How does a protein grip a surface that mixes long, positively charged side chains with oily patches and exposed backbone? Each kind of group calls for a different partner, and burying a polar one unpartnered costs energy. This is the problem posed by our site on bacterial 2-C-methyl-D-erythritol 4-phosphate cytidylyltransferase.

Target sequence: MGRSTKKQFLSIGSKPILAYTLDVFDSINRVDRIILVIPRGWKRYCQKEIIEKYRYRKEIEIISGGARRQDSVACGLALVSSDYEIVIIHDGVRPFVTRRMVIESIARARKFGACVVAVPVSDTVKMVNSRGVIERTLPRECLWRVQTPQTFRFSLIKKAYAKALKDKFYGTDDAQLVERMNKPVKVISGDYRNIKITTKEDLILAETLLSGVAER

Starting nanobody: QVQLVESGGGLVQAGGSLRLSCAASGRNFSFLLQGWFRQAPGKERDIVAAIFLPYGSTYYADSVKGRFTISRDNAKNTVYLQMNSLKPEDTAVYYCNANYVIEGDTDILDSWGQGTQVTVSS

Co-folded model of the target and the binder:
Amino acid sequence: MGRSTKKQFLSIGSKPILAYTLDVFDSINRVDRIILVIPRGWKRYCQKEIIEKYRYRKEIEIISGGARRQDSVACGLALVSSDYEIVIIHDGVRPFVTRRMVIESIARARKFGACVVAVPVSDTVKMVNSRGVIERTLPRECLWRVQTPQTFRFSLIKKAYAKALKDKFYGTDDAQLVERMNKPVKVISGDYRNIKITTKEDLILAETLLSGVAER
Amino acid sequence: QVQLVESGGGLVQAGGSLRLSCAASGRNFSFLLQGWFRQAPGKERDIVAAIFLPYGSTYYADSVKGRFTISRDNAKNTVYLQMNSLKPEDTAVYYCNANYVIEGDTDILDSWGQGTQVTVSS
């Protein structure tokens, strides 16, 4: 169920969520090409109402995705030529990603192979059983909430996706597919404002973040 | 979840008109977006028209501008697609789609109808 991908066409402020996300990546010199994977049936809308309307400078290719997030990313990865060294995977519904996060992610992935943007967990985290009873408290000082971008050397993430396909394995994020190959993934400090817009409350918060209550 | 049911499809001669309806069932929900999509044999599903809420702005594919009109009946939780001056190229299965929120729930949800066939004979 591609619930979050269609939300990127909803508006906050004066334009679609996706347009704010694209603004950031389009502004970064180190980003050479954008592959935009969107829900089936939205290609012409996206081309006309986002790409042409906001006149982005980077090469943007629009394709339809698959049934699950991992399938959609696989579709995008299939278009990446061997000429590219680094792949950045980012949620279209995270419009508050910063230039720093992207630029640092490229550098870390080049040096270490793989990295993800994340924030420390601030609340106590419990493991709860199927009966709703707390089993234990997890050591939150070691726990991080993962965001995007998630950034990889192309050769590494290509292998990780090939292995996941062979194993018929679906992870919760892209980093998990790399972890399965016993390859390290570095963490970069994210920002609690780098939210994934999935709820009506997230839409309200996003409007507040745009109005300048939180500095750009 | 909200269930969407399309109706009003059928066979029509070129130049004719049809009105598609998409009735939404469920209680205590609000739409953020409602749209019509179509898929012709051998082609990808593609957007035809959409209405974005709460302000009611609309989008139409170039191929249908001036011929098709999307509208809503809030009292009936129904979105319509009025299709005038139909052409054989409009032949497709038409699908209703919506993004919505259920009262008391935090998630933005998505539903599709089952589709209704429109066939335009030359």

Numbering is sequential along each chain, not an antibody scheme. All structures and binding outcomes here are computed, and none is measured. Each round makes substitutions in the incumbent, the best nanobody so far, and is compared with it.

## Round 1: CDR1 and CDR3

L33S+T106I+L109F may render the binder far less potent than the incumbent, according to the prediction. Originally, L33 rests on the target's L10 and W42, T106 lies against target T199 and E201, and L109 grazes target R3. The variant has no reliable pose, so we cannot separate lost hydrophobic bulk from possible crowding. It is discarded.

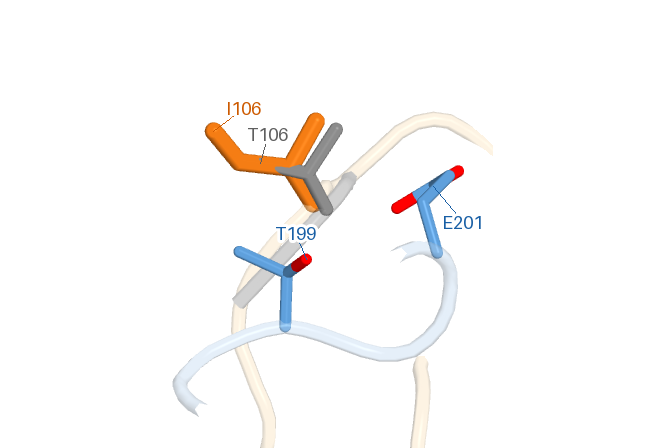
T106I near target T199 and E201, with the old side chain gray, the new one orange and target residues blue. In every panel, a dashed line is a polar contact in that particular model; the description keeps to bonds found in a majority of the models.

## Round 2: Polar residues of CDR3

Predicted binding verdict for T106H+D107Q+D110Q: worsened. Again the binder cannot be placed with confidence. Two negative charges disappear, including D110's salt bridge to target K6, while histidine enlarges position 106. Any of these could contribute, and the incumbent stays.

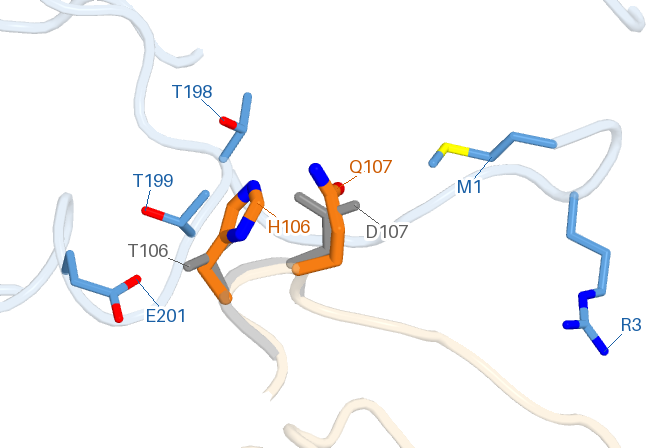
T106H and D107Q with target M1, R3, T198, T199 and E201.

## Round 3: Position 107

The computed verdict on D107Y is essentially unchanged binding. Aspartate only brushes the target's T198 and T199, whereas tyrosine lies against target R3. Meanwhile, the binder's T106 and I108 lose some packing, perhaps cancelling the gain. We retain aspartate.

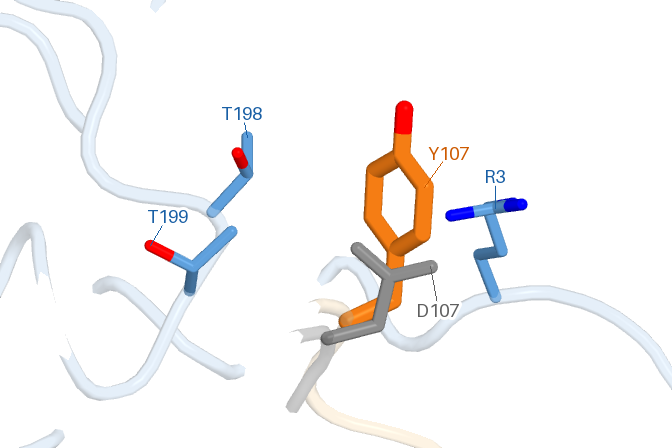
D107Y with target R3, T198 and T199.

## Round 4: Positions 33, 99 and 101

L33G+N99G+V101I is predicted to make the binder far less potent, and is dropped. Glycine removes the side chain covering target L10 and W42, and another just reaching target K6; isoleucine enlarges the residue against target K200. Added flexibility and lost packing are plausible costs, but no trustworthy pose emerges to test them.

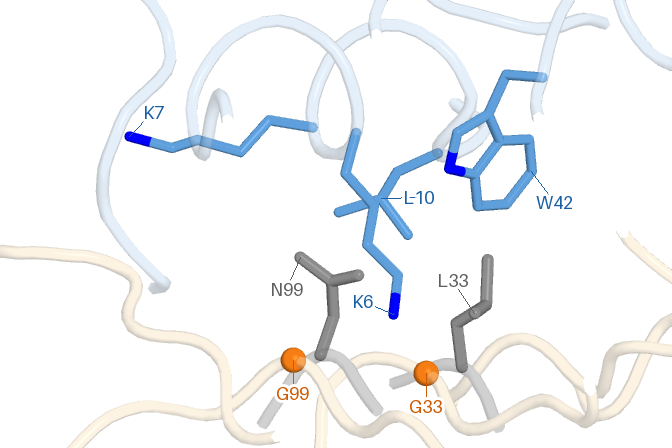
L33G and N99G with target K6, K7, L10 and W42.

## Round 5: Position 33

For L33I, the predicted binding verdict is an improvement, and we carry it forward. Both isomers touch the target's L10 and W42, and the binder's I108 actually loses contact with that leucine. The contacts do not explain the gain, though branching nearer the backbone may suit the local shape.

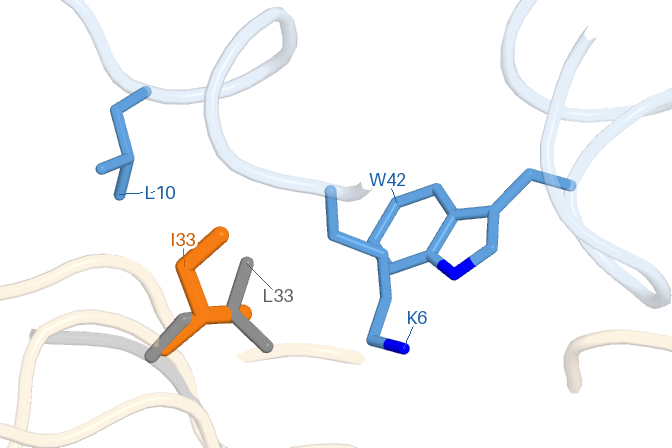
L33I with target K6, L10 and W42.

## Round 6: Position 106

The verdict on T106S is improved predicted binding. Serine preserves the packing on target T199 and the backbone hydrogen bond with target K200, and adds a hydrogen bond to target E201. Removing threonine's methyl probably lets the hydroxyl turn toward the carboxylate. S106 joins the incumbent.

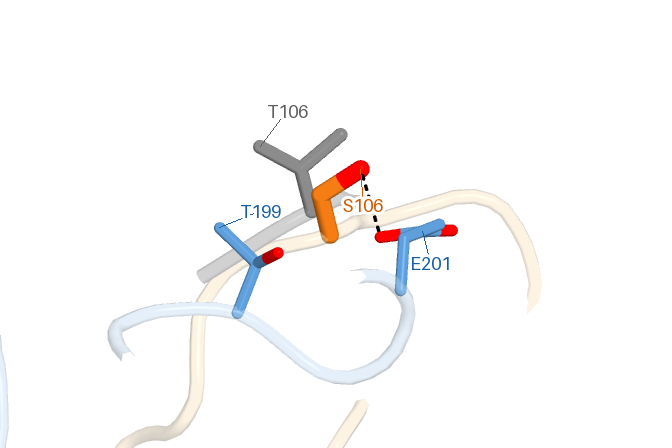
T106S with target T199 and E201.

## Round 7: Position 52

F52Y may leave the binder far less potent, by the model's estimate. In CDR2, F52 nestles against the target's W42 and Y45. Tyrosine adds only a hydroxyl, yet no dependable pose remains. Perhaps this aromatic cluster offers it neither room nor a partner. Phenylalanine stays.

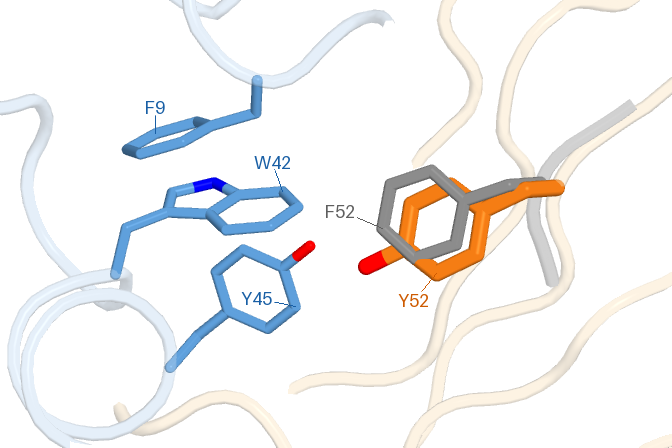
F52Y, laid onto the earlier design's pose, with target F9, W42 and Y45.

## Round 8: Position 32

Modelled binding verdict for L32Y: improved. Leucine in CDR1 contacts target L10, while tyrosine also reaches target L203, and the neighboring binder residue I33 settles against target W42. The larger ring plausibly covers more hydrophobic surface. We keep it.

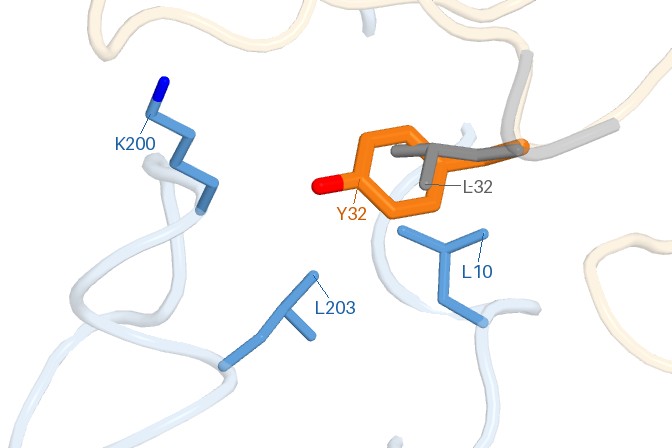
L32Y with target L10, K200 and L203.

## Round 9: Position 110

The computed verdict on D110W is greatly reduced binding. Aspartate forms a salt bridge with target K6, touches target S4 and hydrogen-bonds to target G2 through the backbone. Tryptophan gives these up to contact target W42, and the binder's N97 loses its hydrogen bond to that same lysine. New hydrophobic contacts apparently cannot repay this polar network, so D110 remains.

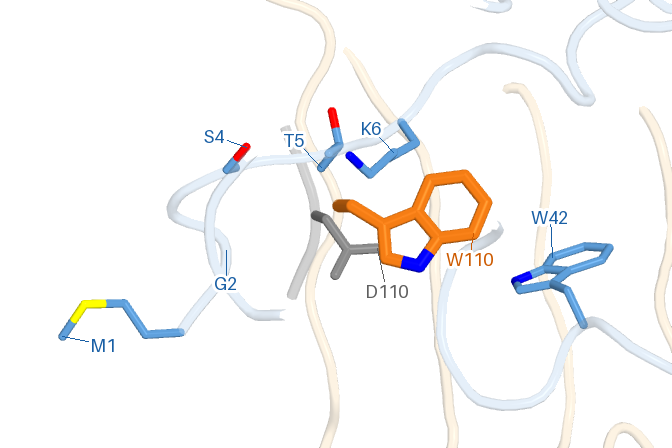
D110W with target M1, G2, S4, T5, K6 and W42.

## Round 10: Positions 55 and 99

Y55E+N99D is expected to render the binder more potent, and both are adopted. Position 55 has no persistent target contact before or after. At 99, aspartate preserves asparagine's hydrogen bond to target S4 and packing on target K6, and adds a salt bridge to the lysine. That is an attractive explanation, although the pairing prevents us from assigning credit.

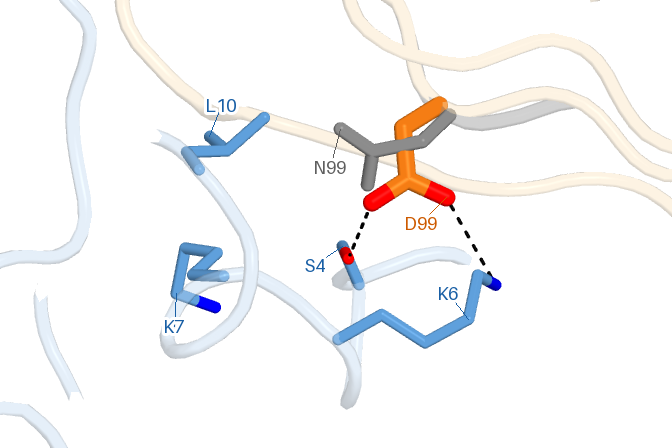
N99D with target S4, K6, K7 and L10.

## Round 11: Position 107

Predicted binding verdict for D107E: steady. By now D107 has a salt bridge to target R3. The longer glutamate preserves it and adds packing, but the binder's L109 loses its contact with that arginine. This looks like an even exchange, and the incumbent stands.

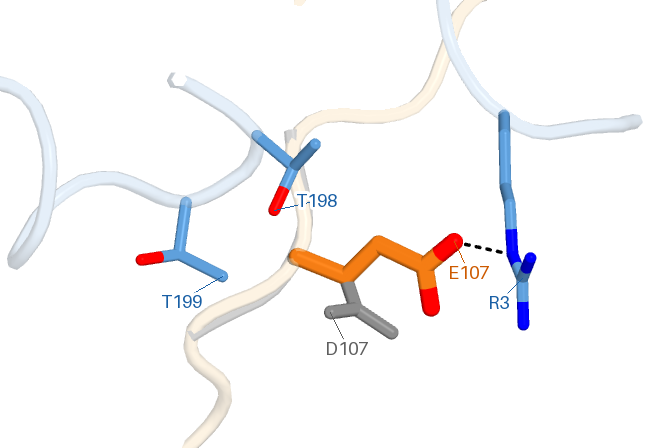
D107E with target R3, T198 and T199.

## Round 12: Position 109

The verdict on L109I is little change in predicted binding. Leucine touches the target's G2 and R3, isoleucine only the glycine. Elsewhere, binder Q1 meets target M1 and binder F52 meets target F9. Either isomer seems acceptable, and we retain leucine.

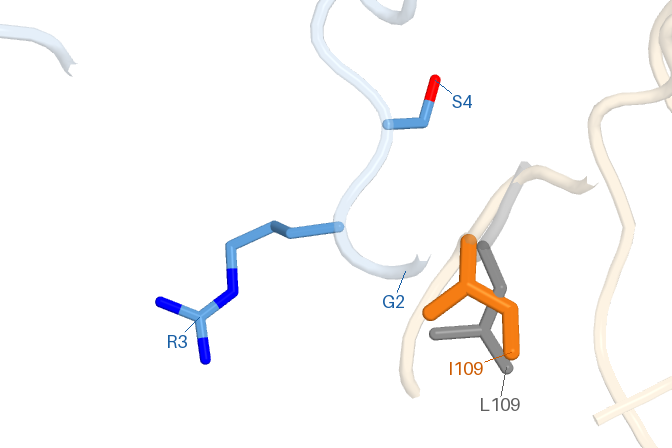
L109I with target G2, R3 and S4.

## Round 13: CDR2 and position 107

L53V+P54R+D107E may make the binder more potent, the model suggests, and all three enter the incumbent. Position 53 stays off the target. Unlike proline, R54 hydrogen-bonds to the backbone of target S11; the binder's E55 now does too, and its F52 reaches target F9. E107 pairs with target R3 and packs against it. Since D107E alone was neutral, the CDR2 substitutions probably matter, though neither is isolated.

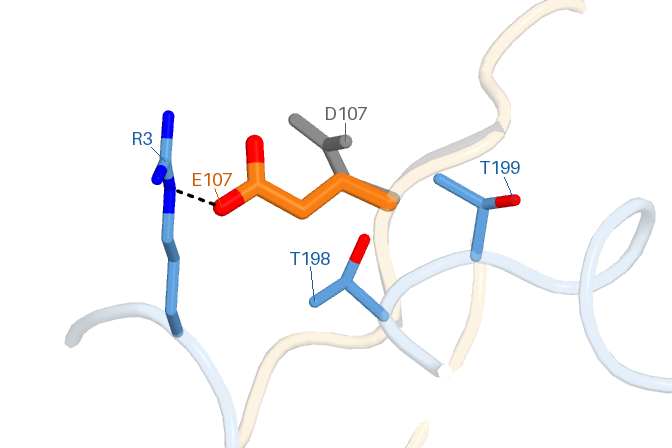
D107E with target R3, T198 and T199.

## Round 14: Position 105

For D105E, the computed binding verdict is steady. Both acids hydrogen-bond to target K200 through their own backbone, so an extra side-chain methylene presumably has little to contribute. D105 stays.

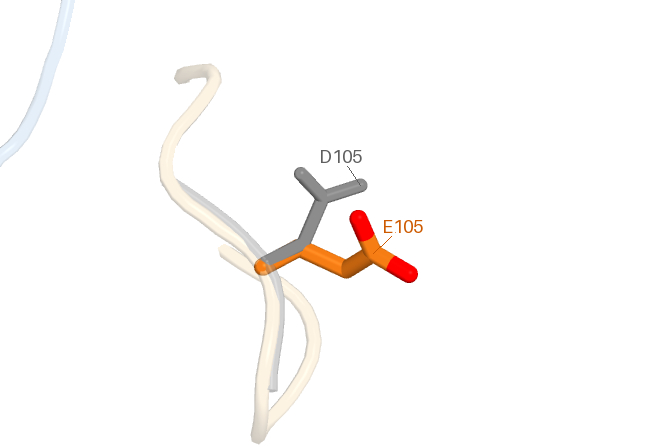
D105E, with no target residue close enough to draw.

## Round 15: Positions 52, 106 and 110

The verdict on F52L+S106Y+D110L is sharply reduced predicted binding, and the set is rejected. It removes the ring against target F9, W42 and Y45, the small hydroxyl donor to target E201, and an acid paired with target K6. No credible pose results. Earlier single substitutions show sensitivity at all three positions, so blame cannot be apportioned.

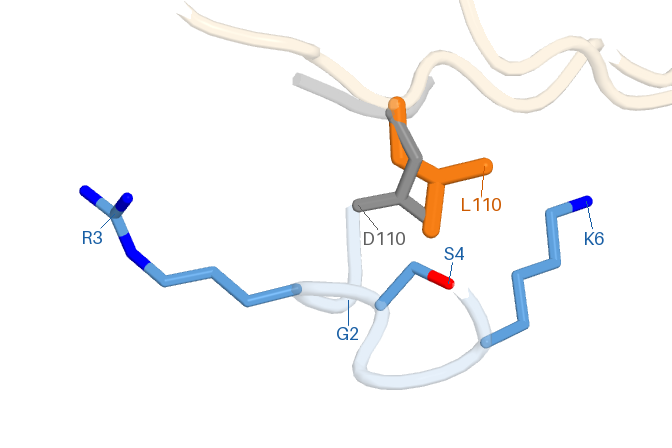
D110L with target G2, R3, S4 and K6.

## Round 16: Position 59

Y59A is predicted to leave the binder less potent. This CDR2 tyrosine spans the target's Y45 and E49, while alanine touches only the former. The binder's I108 and L109 also lose contacts, suggesting that the ring helps seat the wider interface. We keep tyrosine.

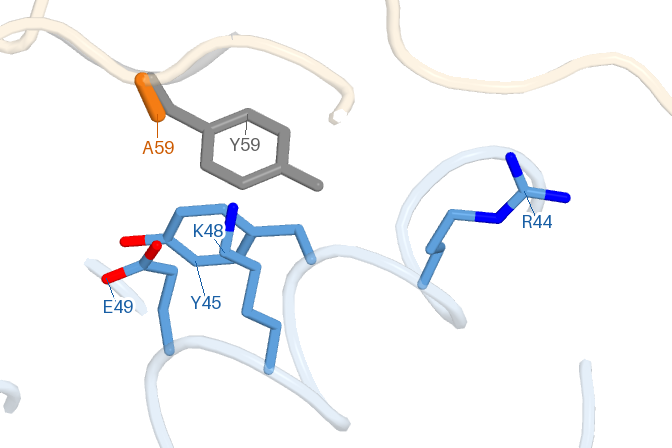
Y59A with target R44, Y45, K48 and E49.

## Round 17: Positions 32 and 59

Modelled binding verdict for Y32S+Y59P: much worsened. Serine gives up the target's L10 and L203, and proline retains target Y45 but not E49. Salt bridges appear from binder E44 to target K43 and from binder R54 to target E207, yet apparently cannot offset the loss of two rings. Neither substitution is kept.

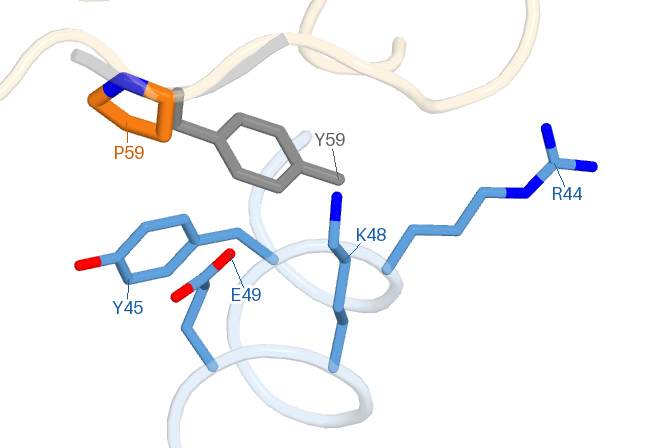
Y59P with target R44, Y45, K48 and E49.

## Round 18: Position 97

The computed verdict on N97E is about the same binding. In CDR3, asparagine's hydrogen bond to target K6 becomes a salt bridge, but the binder's D99 loses its own bridge to that lysine. The acids probably compete for one charge. N97 remains.

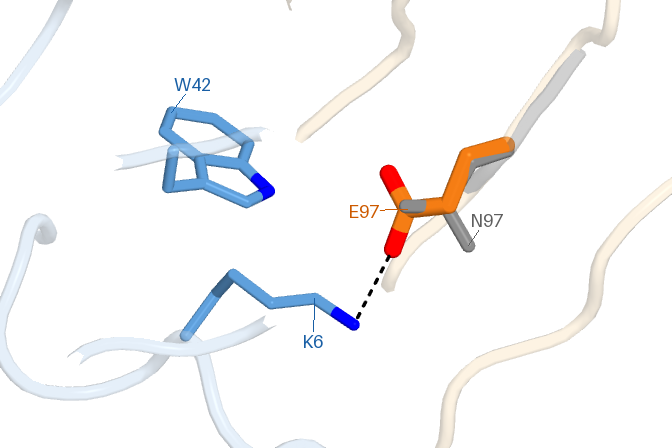
N97E with target K6 and W42.

## What the predictions favor

The best design is the incumbent from round 13, carrying L32Y+L33I+L53V+P54R+Y55E+N99D+T106S+D107E. It has a confidently modelled interface and is predicted to bind far better than the start.

Final nanobody: QVQLVESGGGLVQAGGSLRLSCAASGRNFSFYIQGWFRQAPGKERDIVAAIFVREGSTYYADSVKGRFTISRDNAKNTVYLQMNSLKPEDTAVYYCNADYVIEGDSEILDSWGQGTQVTVSS

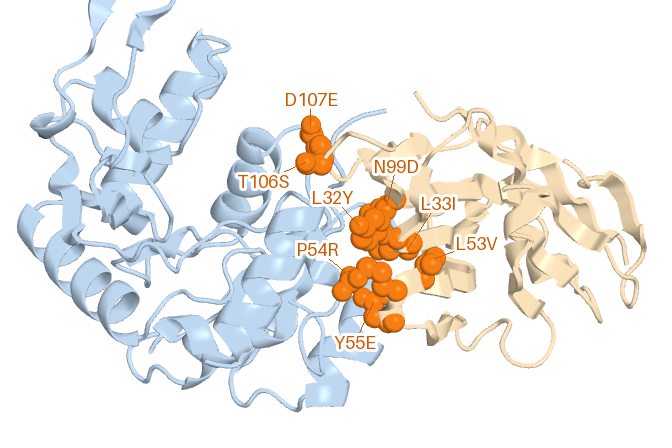
The whole final complex, with the target pale blue, the binder pale orange and side chains differing from the start as orange spheres.

On the target's hydrophobic surface, the predictions favor well-fitted rings and branches: binder Y32 across target L10 and L203, I33 against target L10 and W42, F52 among target F9, W42 and Y45, and Y59 along target Y45 and E49. The binder's framework residues F37 and I47 add packing, and D46 and D62 pair with target R44 and K48, though none of these four is varied.

Around the target's N-terminus, the favored arrangement is polar: binder D99 and D110 pair with target K6, supported by N97, while an acid at 107 meets target R3. Binder I108 packs nearby, also untested. A small hydroxyl at binder position 106 suits target E201, and binder R54 and E55 engage the backbone of target S11.

The predictions argue against a hydroxyl on F52, a bulky hydrophobe replacing D110, and trimming Y59. Shrinking position 32 or 33 and enlarging 106 are also suspect, though tested only in combinations. Finally, expect little from another acid beside target K6: a new salt bridge may simply displace an existing one.